# Mutating a nanobody against NrdH-redoxin

The target is NrdH-redoxin, a small redox protein, here from Chloroflexota. Its site centres on a strand of alternating tyrosines and glutamates, flanked by loops and helices.

Target sequence: MARSFPVGRVDLSKEVVKLRKVKLYALSTCGWCRKTKRFLDANNVDYEYEYVDLLTGNDKVRALAEVEQYNPRKSFPTVVVQNGDTHVVIGYKESRLREVLGL

Starting nanobody sequence: QVQLQESGGGLVQPGGSLRLSCAASGRTSSHSTEGWFRQAPGKGREFVASIRLRYGRIDYTDSVKGRFTISRDNAKNTMYLQMNNLKPEDTATYYCARISSNGRARYEYQADHWGQGTQVTVSS

This is the structural model for those sequences.
């Protein structure tokens, strides 16, 4: 619940990062997905990711349903940022990612 | 190439403790995550804990929170898993893994490199 970062924590009052969720839905064979992931990694974004094409069974069904909820076309990459509001970035869009992520 | 070697497994009674080590050699990207996965008989490799090498972000699977502690000695290029209050359901082969990403680990396919595994058995 109210757990803080245990090691290497930056002393910022009320760490905002613990309230923000970032998730990348991607395909393992997609060049734009790789570029998006490299961008998130290079900017040290704390995020979850799934390669939907590598999921099986119920995990794949769930992930596709989640993608469709945010992006009805079910295209990749799709980045969802939740920080009280929900922001969806479809495709590799560096400017939009910087804006949404505060970079 | 990254090479990973686990040690520290063994047989313990319920409530006991073990400390696993994962020594790494070879080149390490500043955008890498190291983690522990475990595999019980008849199951796939399940995420246990991870630590991001650059900024120390740590994650645990729910069933081990409060009992397991992941840490890293960067000078020795070695990751540790301190396992306290061990339970029979913790019985598994434990693997250390390297993930070439700052993204949070959750699935076996996210790891690029694996150690050989070390057995942890918790039985009365």
């Amino acid at each position: 619940m109210a757990r803080s970062f245990p090691v290497g924590r930056v002393d910022l009052s009320k760490e905002v990062v613990k309230l923000r969720k970032v998730k990348l839905y991607a395909l393992s064979t997609c060049g734009w997905c790789r570029k998006t992931k490299r961008f998130l990694d290079a900017n040290n974004v704390d995020y979850e990711y799934e390669y939907v094409d590598l999921l099986t069974g119920n995990d794949k069904v769930r992930a596709l349903a989640e993608v469709e909820q945010y992006n009805p076309r079910k295209s990749f990459p799709t980045v969802v940022v939740q920080n009280g509001d929900t922001h969806v970035v479809i495709g590799y869009k560096e400017s939009r990612l910087r804006e949404v992520l505060g970079l | 190439q990254v090479q990973l070697q686990e040690s520290g497994g063994g047989l313990v009674q319920p409530g006991g403790s073990l400390r696993l080590s994962c020594a790494a050699s070879g080149r390490t990207s500043s955008h890498s995550t190291e983690g522990w996965f475990r595999q019980a008989p008849g199951k796939g490799r399940e995420f246990v804990a991870s630590i991001r090498l650059r900024y120390g972000r740590i994650d645990y699977t729910d069933s081990v929170k409060g009992r397991f502690t992941i840490s890293r000695d960067n000078a020795k290029n070695t990751m540790y898993l301190q396992m306290n209050n061990l339970k029979p359901e913790d019985t598994a082969t434990y693997y250390c893994a390297r993930i070439s990403s700052n993204g949070r680990a959750r699935y076996e396919y996210q790891a690029d490199h694996w150690g050989q595994g070390t057995q942890v058995t918790v039985s009365s």

Residues are numbered sequentially along each chain, not by an antibody scheme. At the start, the binder's CDR3 loop follows the target from Tyr47 to Tyr51, while CDR2 meets target Asn44 and Asp46. Each trial mutates the working design, the best one so far. Every structure, and every gain, loss or lack of change described, is computed rather than measured.

## 1. Glycine 103 to serine

Binder Gly103, in CDR3, only grazes target Asp41, Tyr47 and Tyr49. With serine there, the nanobody is predicted to bind more tightly and becomes the working design. Ser103 rests against both tyrosines and the pose shifts, bringing binder Tyr55 against target Val17 and Asp46, although binder Asn102 loses a hydrogen bond to target Asp41. The small side chain probably fills a gap, and the shift may also contribute.

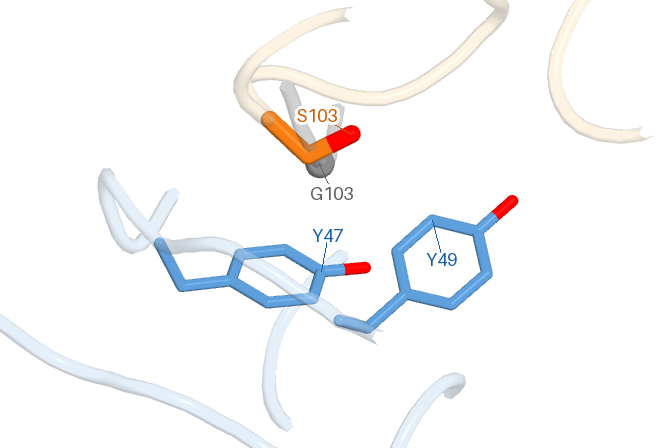
Glycine 103 (gray) to serine (orange), with target Tyr47 and Tyr49 (blue). Dashes in these pictures mark polar contacts in a single prediction; the description keeps to bonds found in a majority of the models.

## 2. Arginine 52 to phenylalanine

In CDR2, binder Arg52 forms a salt bridge with target Asp46 and a hydrogen bond to the backbone of target Tyr47. The modelled interaction gets weaker with phenylalanine, so arginine stays. The ring finds no lasting contact, and binder Tyr55 loses its packing against target Val17 and Asp46. This acidic spot appears to suit a positive hydrogen-bond donor.

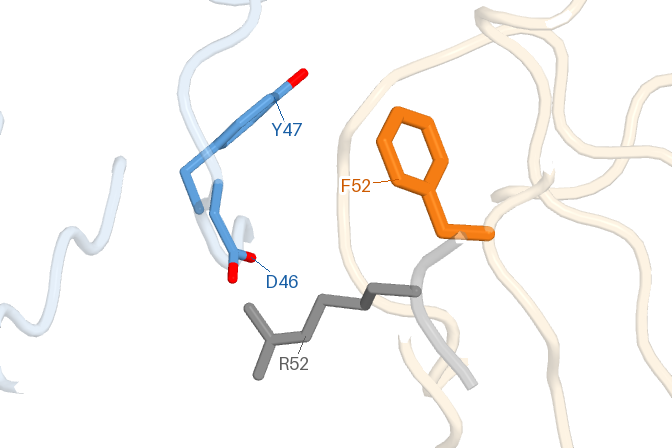
Arginine 52 to phenylalanine, with target Asp46 and Tyr47.

## 3. Tyrosine 107 to lysine

Binder Tyr107, in CDR3, hydrogen-bonds to target Glu50 and Arg62 and lies against Glu50 and Leu55. The lysine variant is expected to be a much weaker binder and is dropped. It cannot be placed reliably on the target. Lysine could in principle pair with Glu50, but probably cannot replace a broad ring tipped with a hydroxyl.

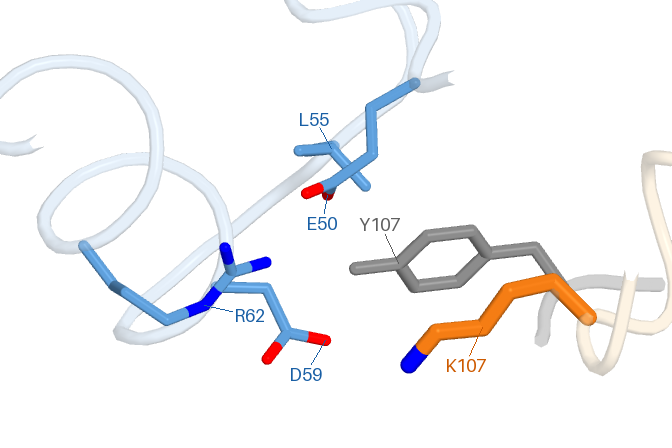
Tyrosine 107 to lysine, with target Glu50, Leu55, Asp59 and Arg62.

## 4. Arginine 57 to tyrosine

Binder Arg57, in CDR2, makes a salt bridge with target Asp46 and a hydrogen bond to the backbone of target Lys18. Tyrosine underperforms in silico and is not kept. It leans on target Val17 instead, a nonpolar contact that apparently does not repay the lost polar ones.

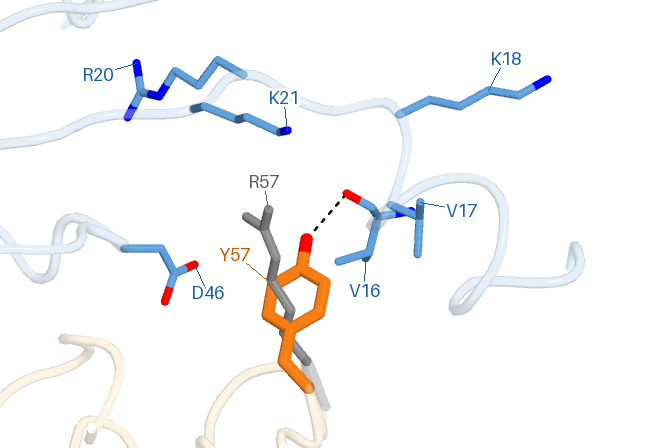
Arginine 57 to tyrosine, with target residues including Val17, Lys18 and Asp46.

## 5. Glutamine 110 to histidine

Binder Gln110, in CDR3, sits against target Tyr49 and hydrogen-bonds to its backbone. The histidine variant is predicted to bind more weakly, and glutamine remains. Histidine makes the same contacts, so these do not explain the decline.

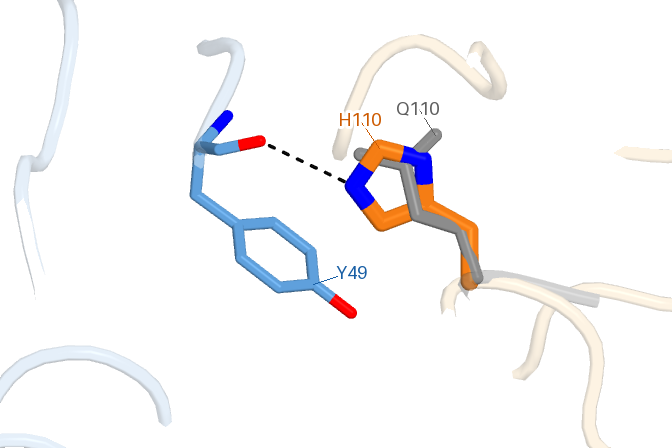
Glutamine 110 to histidine, with target Tyr49.

## 6. Tyrosine 107 to serine

This mutation shortens the binder side chain that touches target Glu50, Leu55 and Arg62. The modelled interaction gets far weaker, and Tyr107 is retained. No dependable pose emerges. Serine has a hydroxyl but lacks tyrosine's reach and surface; together with the lysine result, this suggests that the ring matters.

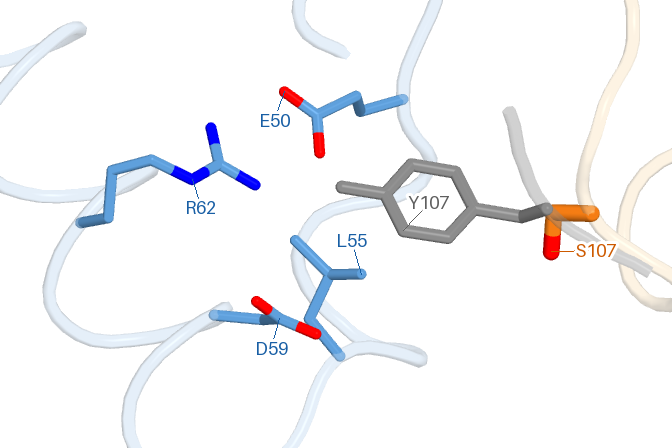
Tyrosine 107 to serine, with target Glu50, Leu55, Asp59 and Arg62.

## 7. Tyrosine 109 to methionine

Binder Tyr109, in CDR3, nestles against target Tyr51 and Leu54 and hydrogen-bonds to the Tyr51 backbone. With methionine, the nanobody is predicted to bind much more weakly, so the mutation is discarded. Its placement is uncertain. A flexible, nonpolar chain plausibly replaces neither the flat ring nor its hydroxyl.

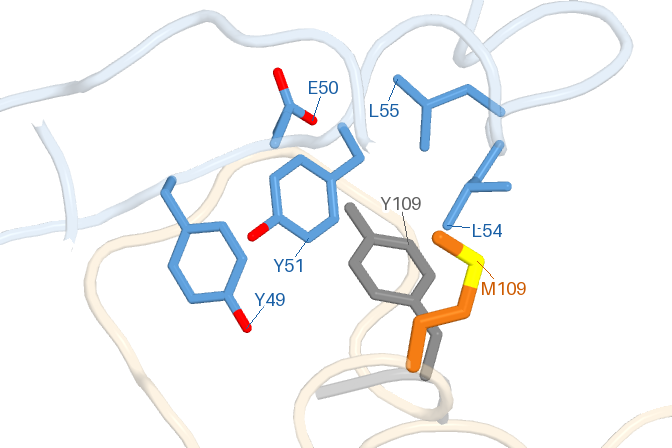
Tyrosine 109 to methionine, overlaid on the working design's pose, with target residues including Tyr51 and Leu54.

## 8. Serine 101 to glutamate

Binder Ser101, in CDR3, hydrogen-bonds to target Lys37 and Asp41. Glutamate underperforms in silico by a wide margin, and serine stays. Glu101 gains a salt bridge to target Lys37 and a hydrogen bond to target Tyr49, but puts its negative charge beside Asp41. That repulsion, along with packing lost by binder Tyr55 and Arg104, probably outweighs the gains.

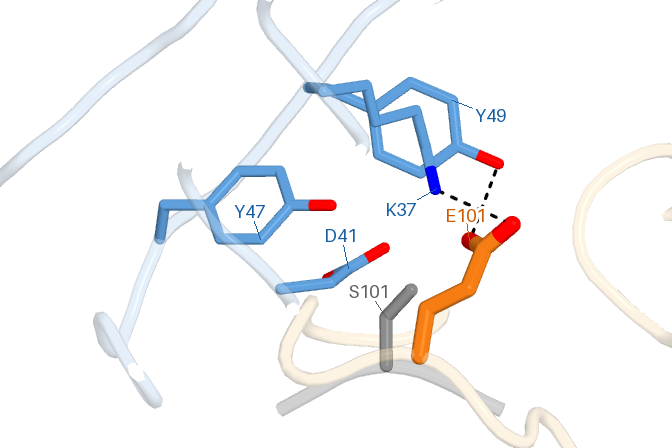
Serine 101 to glutamate, with target Lys37, Asp41, Tyr47 and Tyr49.

## 9. Arginine 54 to asparagine

Binder Arg54, in CDR2, rests on target Asn44. The asparagine variant is expected to be a weaker binder and is set aside. Asn54 hydrogen-bonds to Asn44, and binder His31 and Asn102 gain contacts with target Asp41. However, His31 no longer lies against Asn44, nor binder Tyr55 against target Val17 and Asp46, which may account for the net loss.

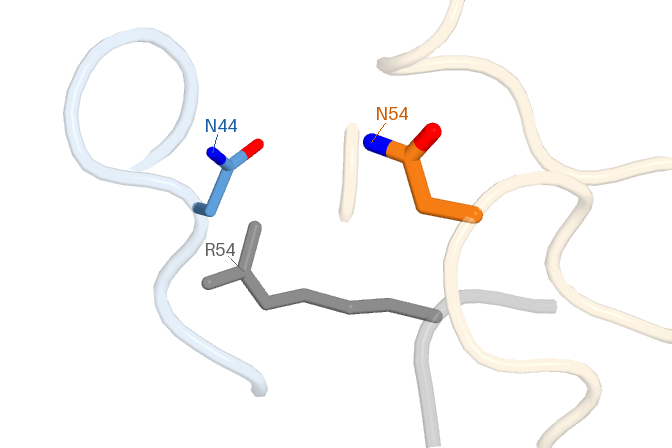
Arginine 54 to asparagine, with target Asn44.

## 10. Tyrosine 109 to leucine

Leucine replaces the binder ring that meets target Tyr51 and Leu54. The modelled interaction gets much weaker, leaving the working design as it is. As with methionine, no trustworthy pose is found. Hydrophobic bulk alone seems insufficient, although neither trial separates the value of the ring from that of its hydrogen bond.

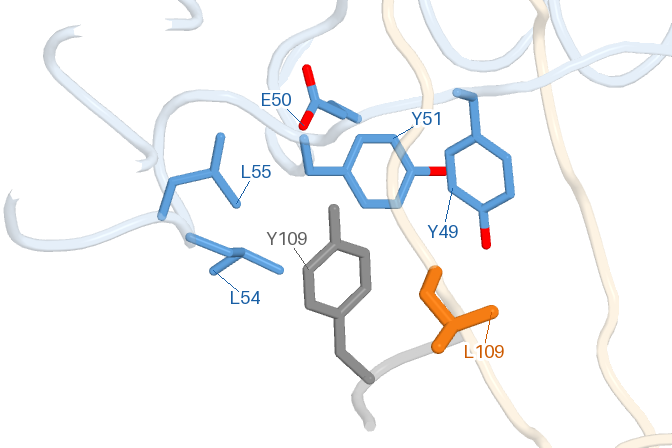
Tyrosine 109 to leucine, overlaid on the working design's pose, with target residues including Tyr51 and Leu54.

## 11. Arginine 104 to glycine

Binder Arg104, in CDR3, forms a salt bridge with target Glu48, and its backbone hydrogen-bonds to that of target Tyr47. Predicted binding is essentially unchanged with glycine, and the working design keeps arginine. The backbone bond survives, while binder Arg52 and Arg57 pair with Glu48, Arg57 giving up its bonds to target Lys18 and Asp46. These arginines appear to compensate for the missing side chain.

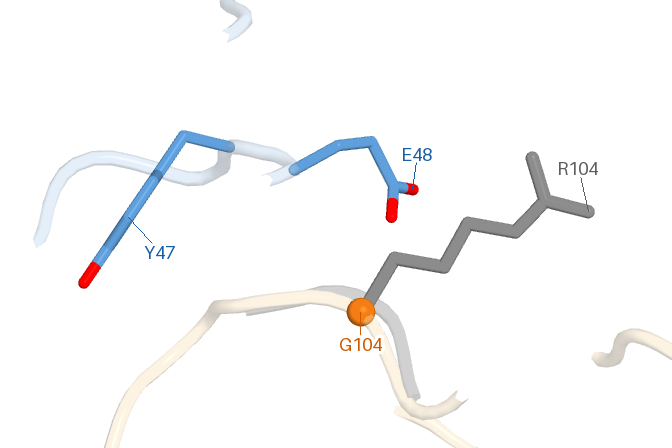
Arginine 104 to glycine, with target Tyr47 and Glu48.

## 12. Arginine 54 to glutamine

Binder Arg54, which lies against target Asn44, is exchanged for an amide one carbon longer than asparagine. This variant outperforms the working design in silico and replaces it. Gln54 only brushes target Lys14, while binder Asn102 gains packing against target Asp46. Asparagine also removes the positive charge, so that alone cannot explain the gain. The difference may be that glutamine preserves the packing of binder His31 and Tyr55.

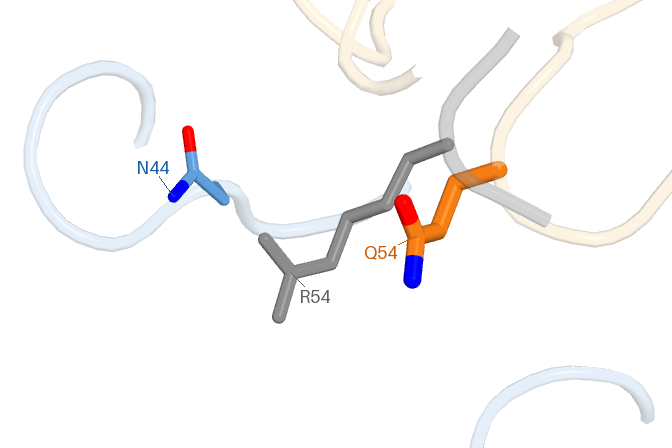
Arginine 54 to glutamine, with target Asn44.

## 13. Glutamine 110 to glutamate

This mutation puts a carboxylate in place of the binder amide that hydrogen-bonds to the backbone of target Tyr49. The variant is predicted to bind far more weakly and is not adopted. Glu110 still touches Tyr49 but loses the bond, and binder His31 and Tyr55 lose packing. A likely cause is that charged glutamate cannot donate a hydrogen bond; the strand's own glutamates may also repel it.

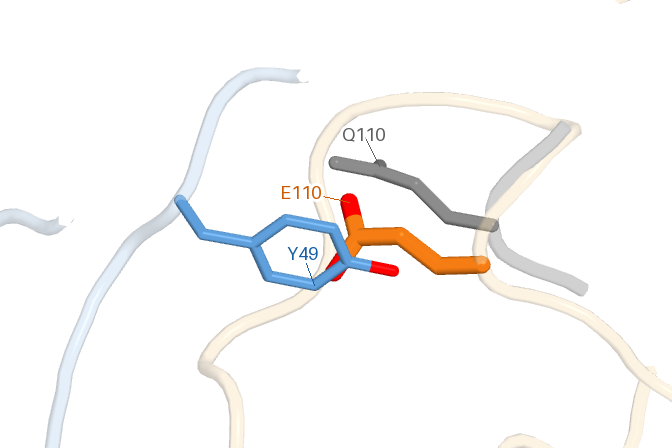
Glutamine 110 to glutamate, with target Tyr49.

## 14. Arginine 106 to glycine

Binder Arg106, in CDR3, makes a salt bridge with target Glu50 while lying near the positive charges of target Lys23 and Arg62. A much weaker binder is expected with glycine, so arginine is kept. The variant has no well-defined pose. The salt bridge may be worth more than the nearby repulsion costs, and glycine may also loosen the loop.

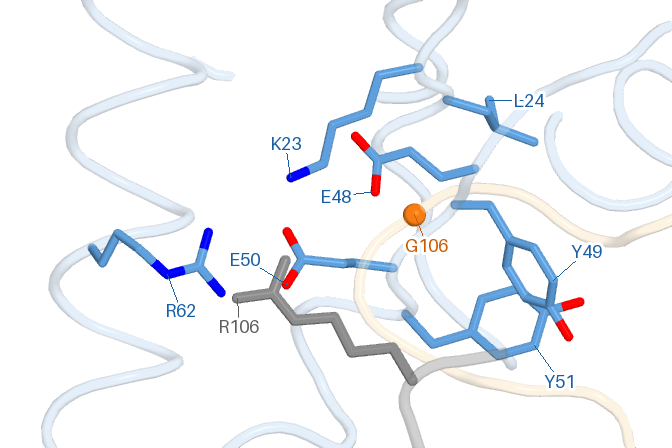
Arginine 106 to glycine, overlaid on the working design's pose, with target residues including Lys23, Glu50 and Arg62.

## 15. Arginine 52 to glutamate

This mutation reverses the charge of the binder residue that bonds to target Asp46 and the Tyr47 backbone. In silico it underperforms severely, and Arg52 stays. Its position on the target is unresolved. Phenylalanine only removes the attraction to Asp46, whereas glutamate presumably adds repulsion, which would fit the larger loss.

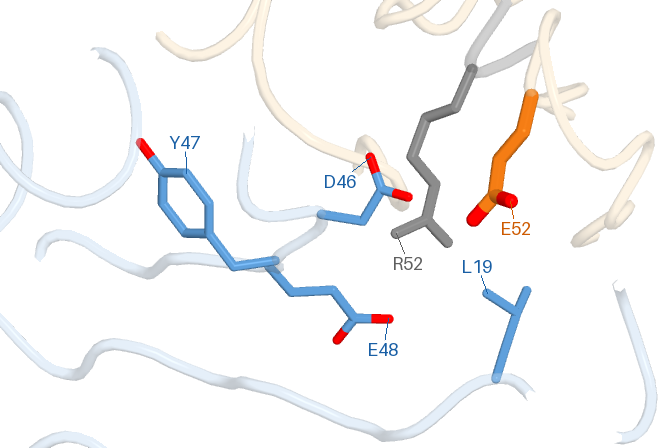
Arginine 52 to glutamate, with target Leu19, Asp46, Tyr47 and Glu48.

## 16. Alanine 105 to isoleucine

Binder Ala105, in CDR3, has no persistent contact with the target. The modelled interaction gets stronger with isoleucine, and the mutation is carried forward. Ile105 has no lasting contact either, while binder Ser101 trades packing against target Asp41 for a hydrogen bond to it. The contacts do not clearly explain the gain, though a branched side chain might steady the loop.

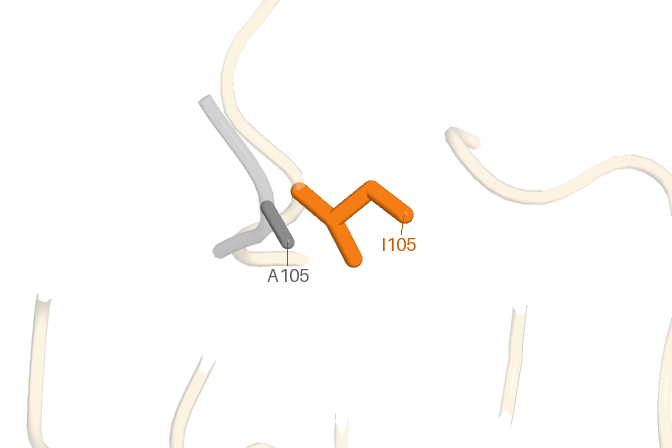
Alanine 105 to isoleucine, with no target residue near enough to draw.

## The final design and what the target wants

The best design combines glycine 103 to serine, arginine 54 to glutamine and alanine 105 to isoleucine. It is predicted to bind far more tightly than the starting nanobody, and its interface is modelled with confidence.

Final sequence: QVQLQESGGGLVQPGGSLRLSCAASGRTSSHSTEGWFRQAPGKGREFVASIRLQYGRIDYTDSVKGRFTISRDNAKNTMYLQMNNLKPEDTATYYCARISSNSRIRYEYQADHWGQGTQVTVSS

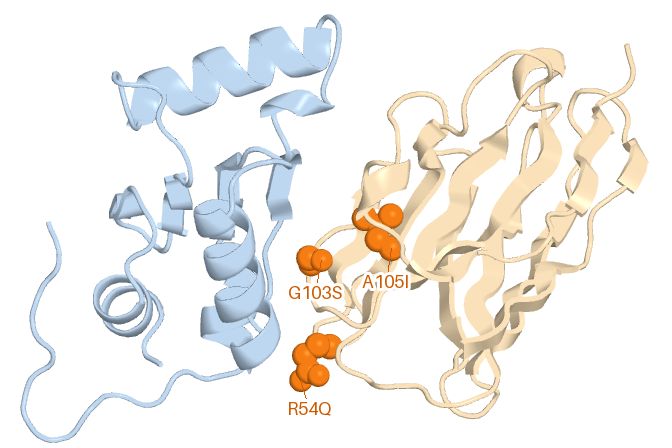
The final complex, with the target pale blue, the binder pale orange and the mutated side chains as orange spheres.

The predictions favor a CDR3 that follows the target's strand with both packing and hydrogen bonds. On the binder, this means tyrosines at 107 and 109, glutamine at 110 for the backbone of target Tyr49, and arginine at 106 for target Glu50. Small, polar serines suit binder position 101, beside target Asp41, and position 103, against target Tyr47 and Tyr49. At binder position 104, the arginine side chain appears dispensable.

In CDR2, the predictions favor arginines at 52 and 57 around target Asp46. Binder Tyr55 packs nearby and loses contacts in several lower-ranked variants, but is not tested directly. Glutamine at binder position 54 and isoleucine at 105 help despite little or no direct contact.

The predictions disfavor glutamate at binder positions 52, 101 and 110, the nonaromatic replacements tried for Tyr107 and Tyr109, aromatic rings in place of Arg52 or Arg57, and glycine at 106. Even modest differences count: asparagine at 54 and histidine at 110 both weaken the modelled interaction where glutamine serves well.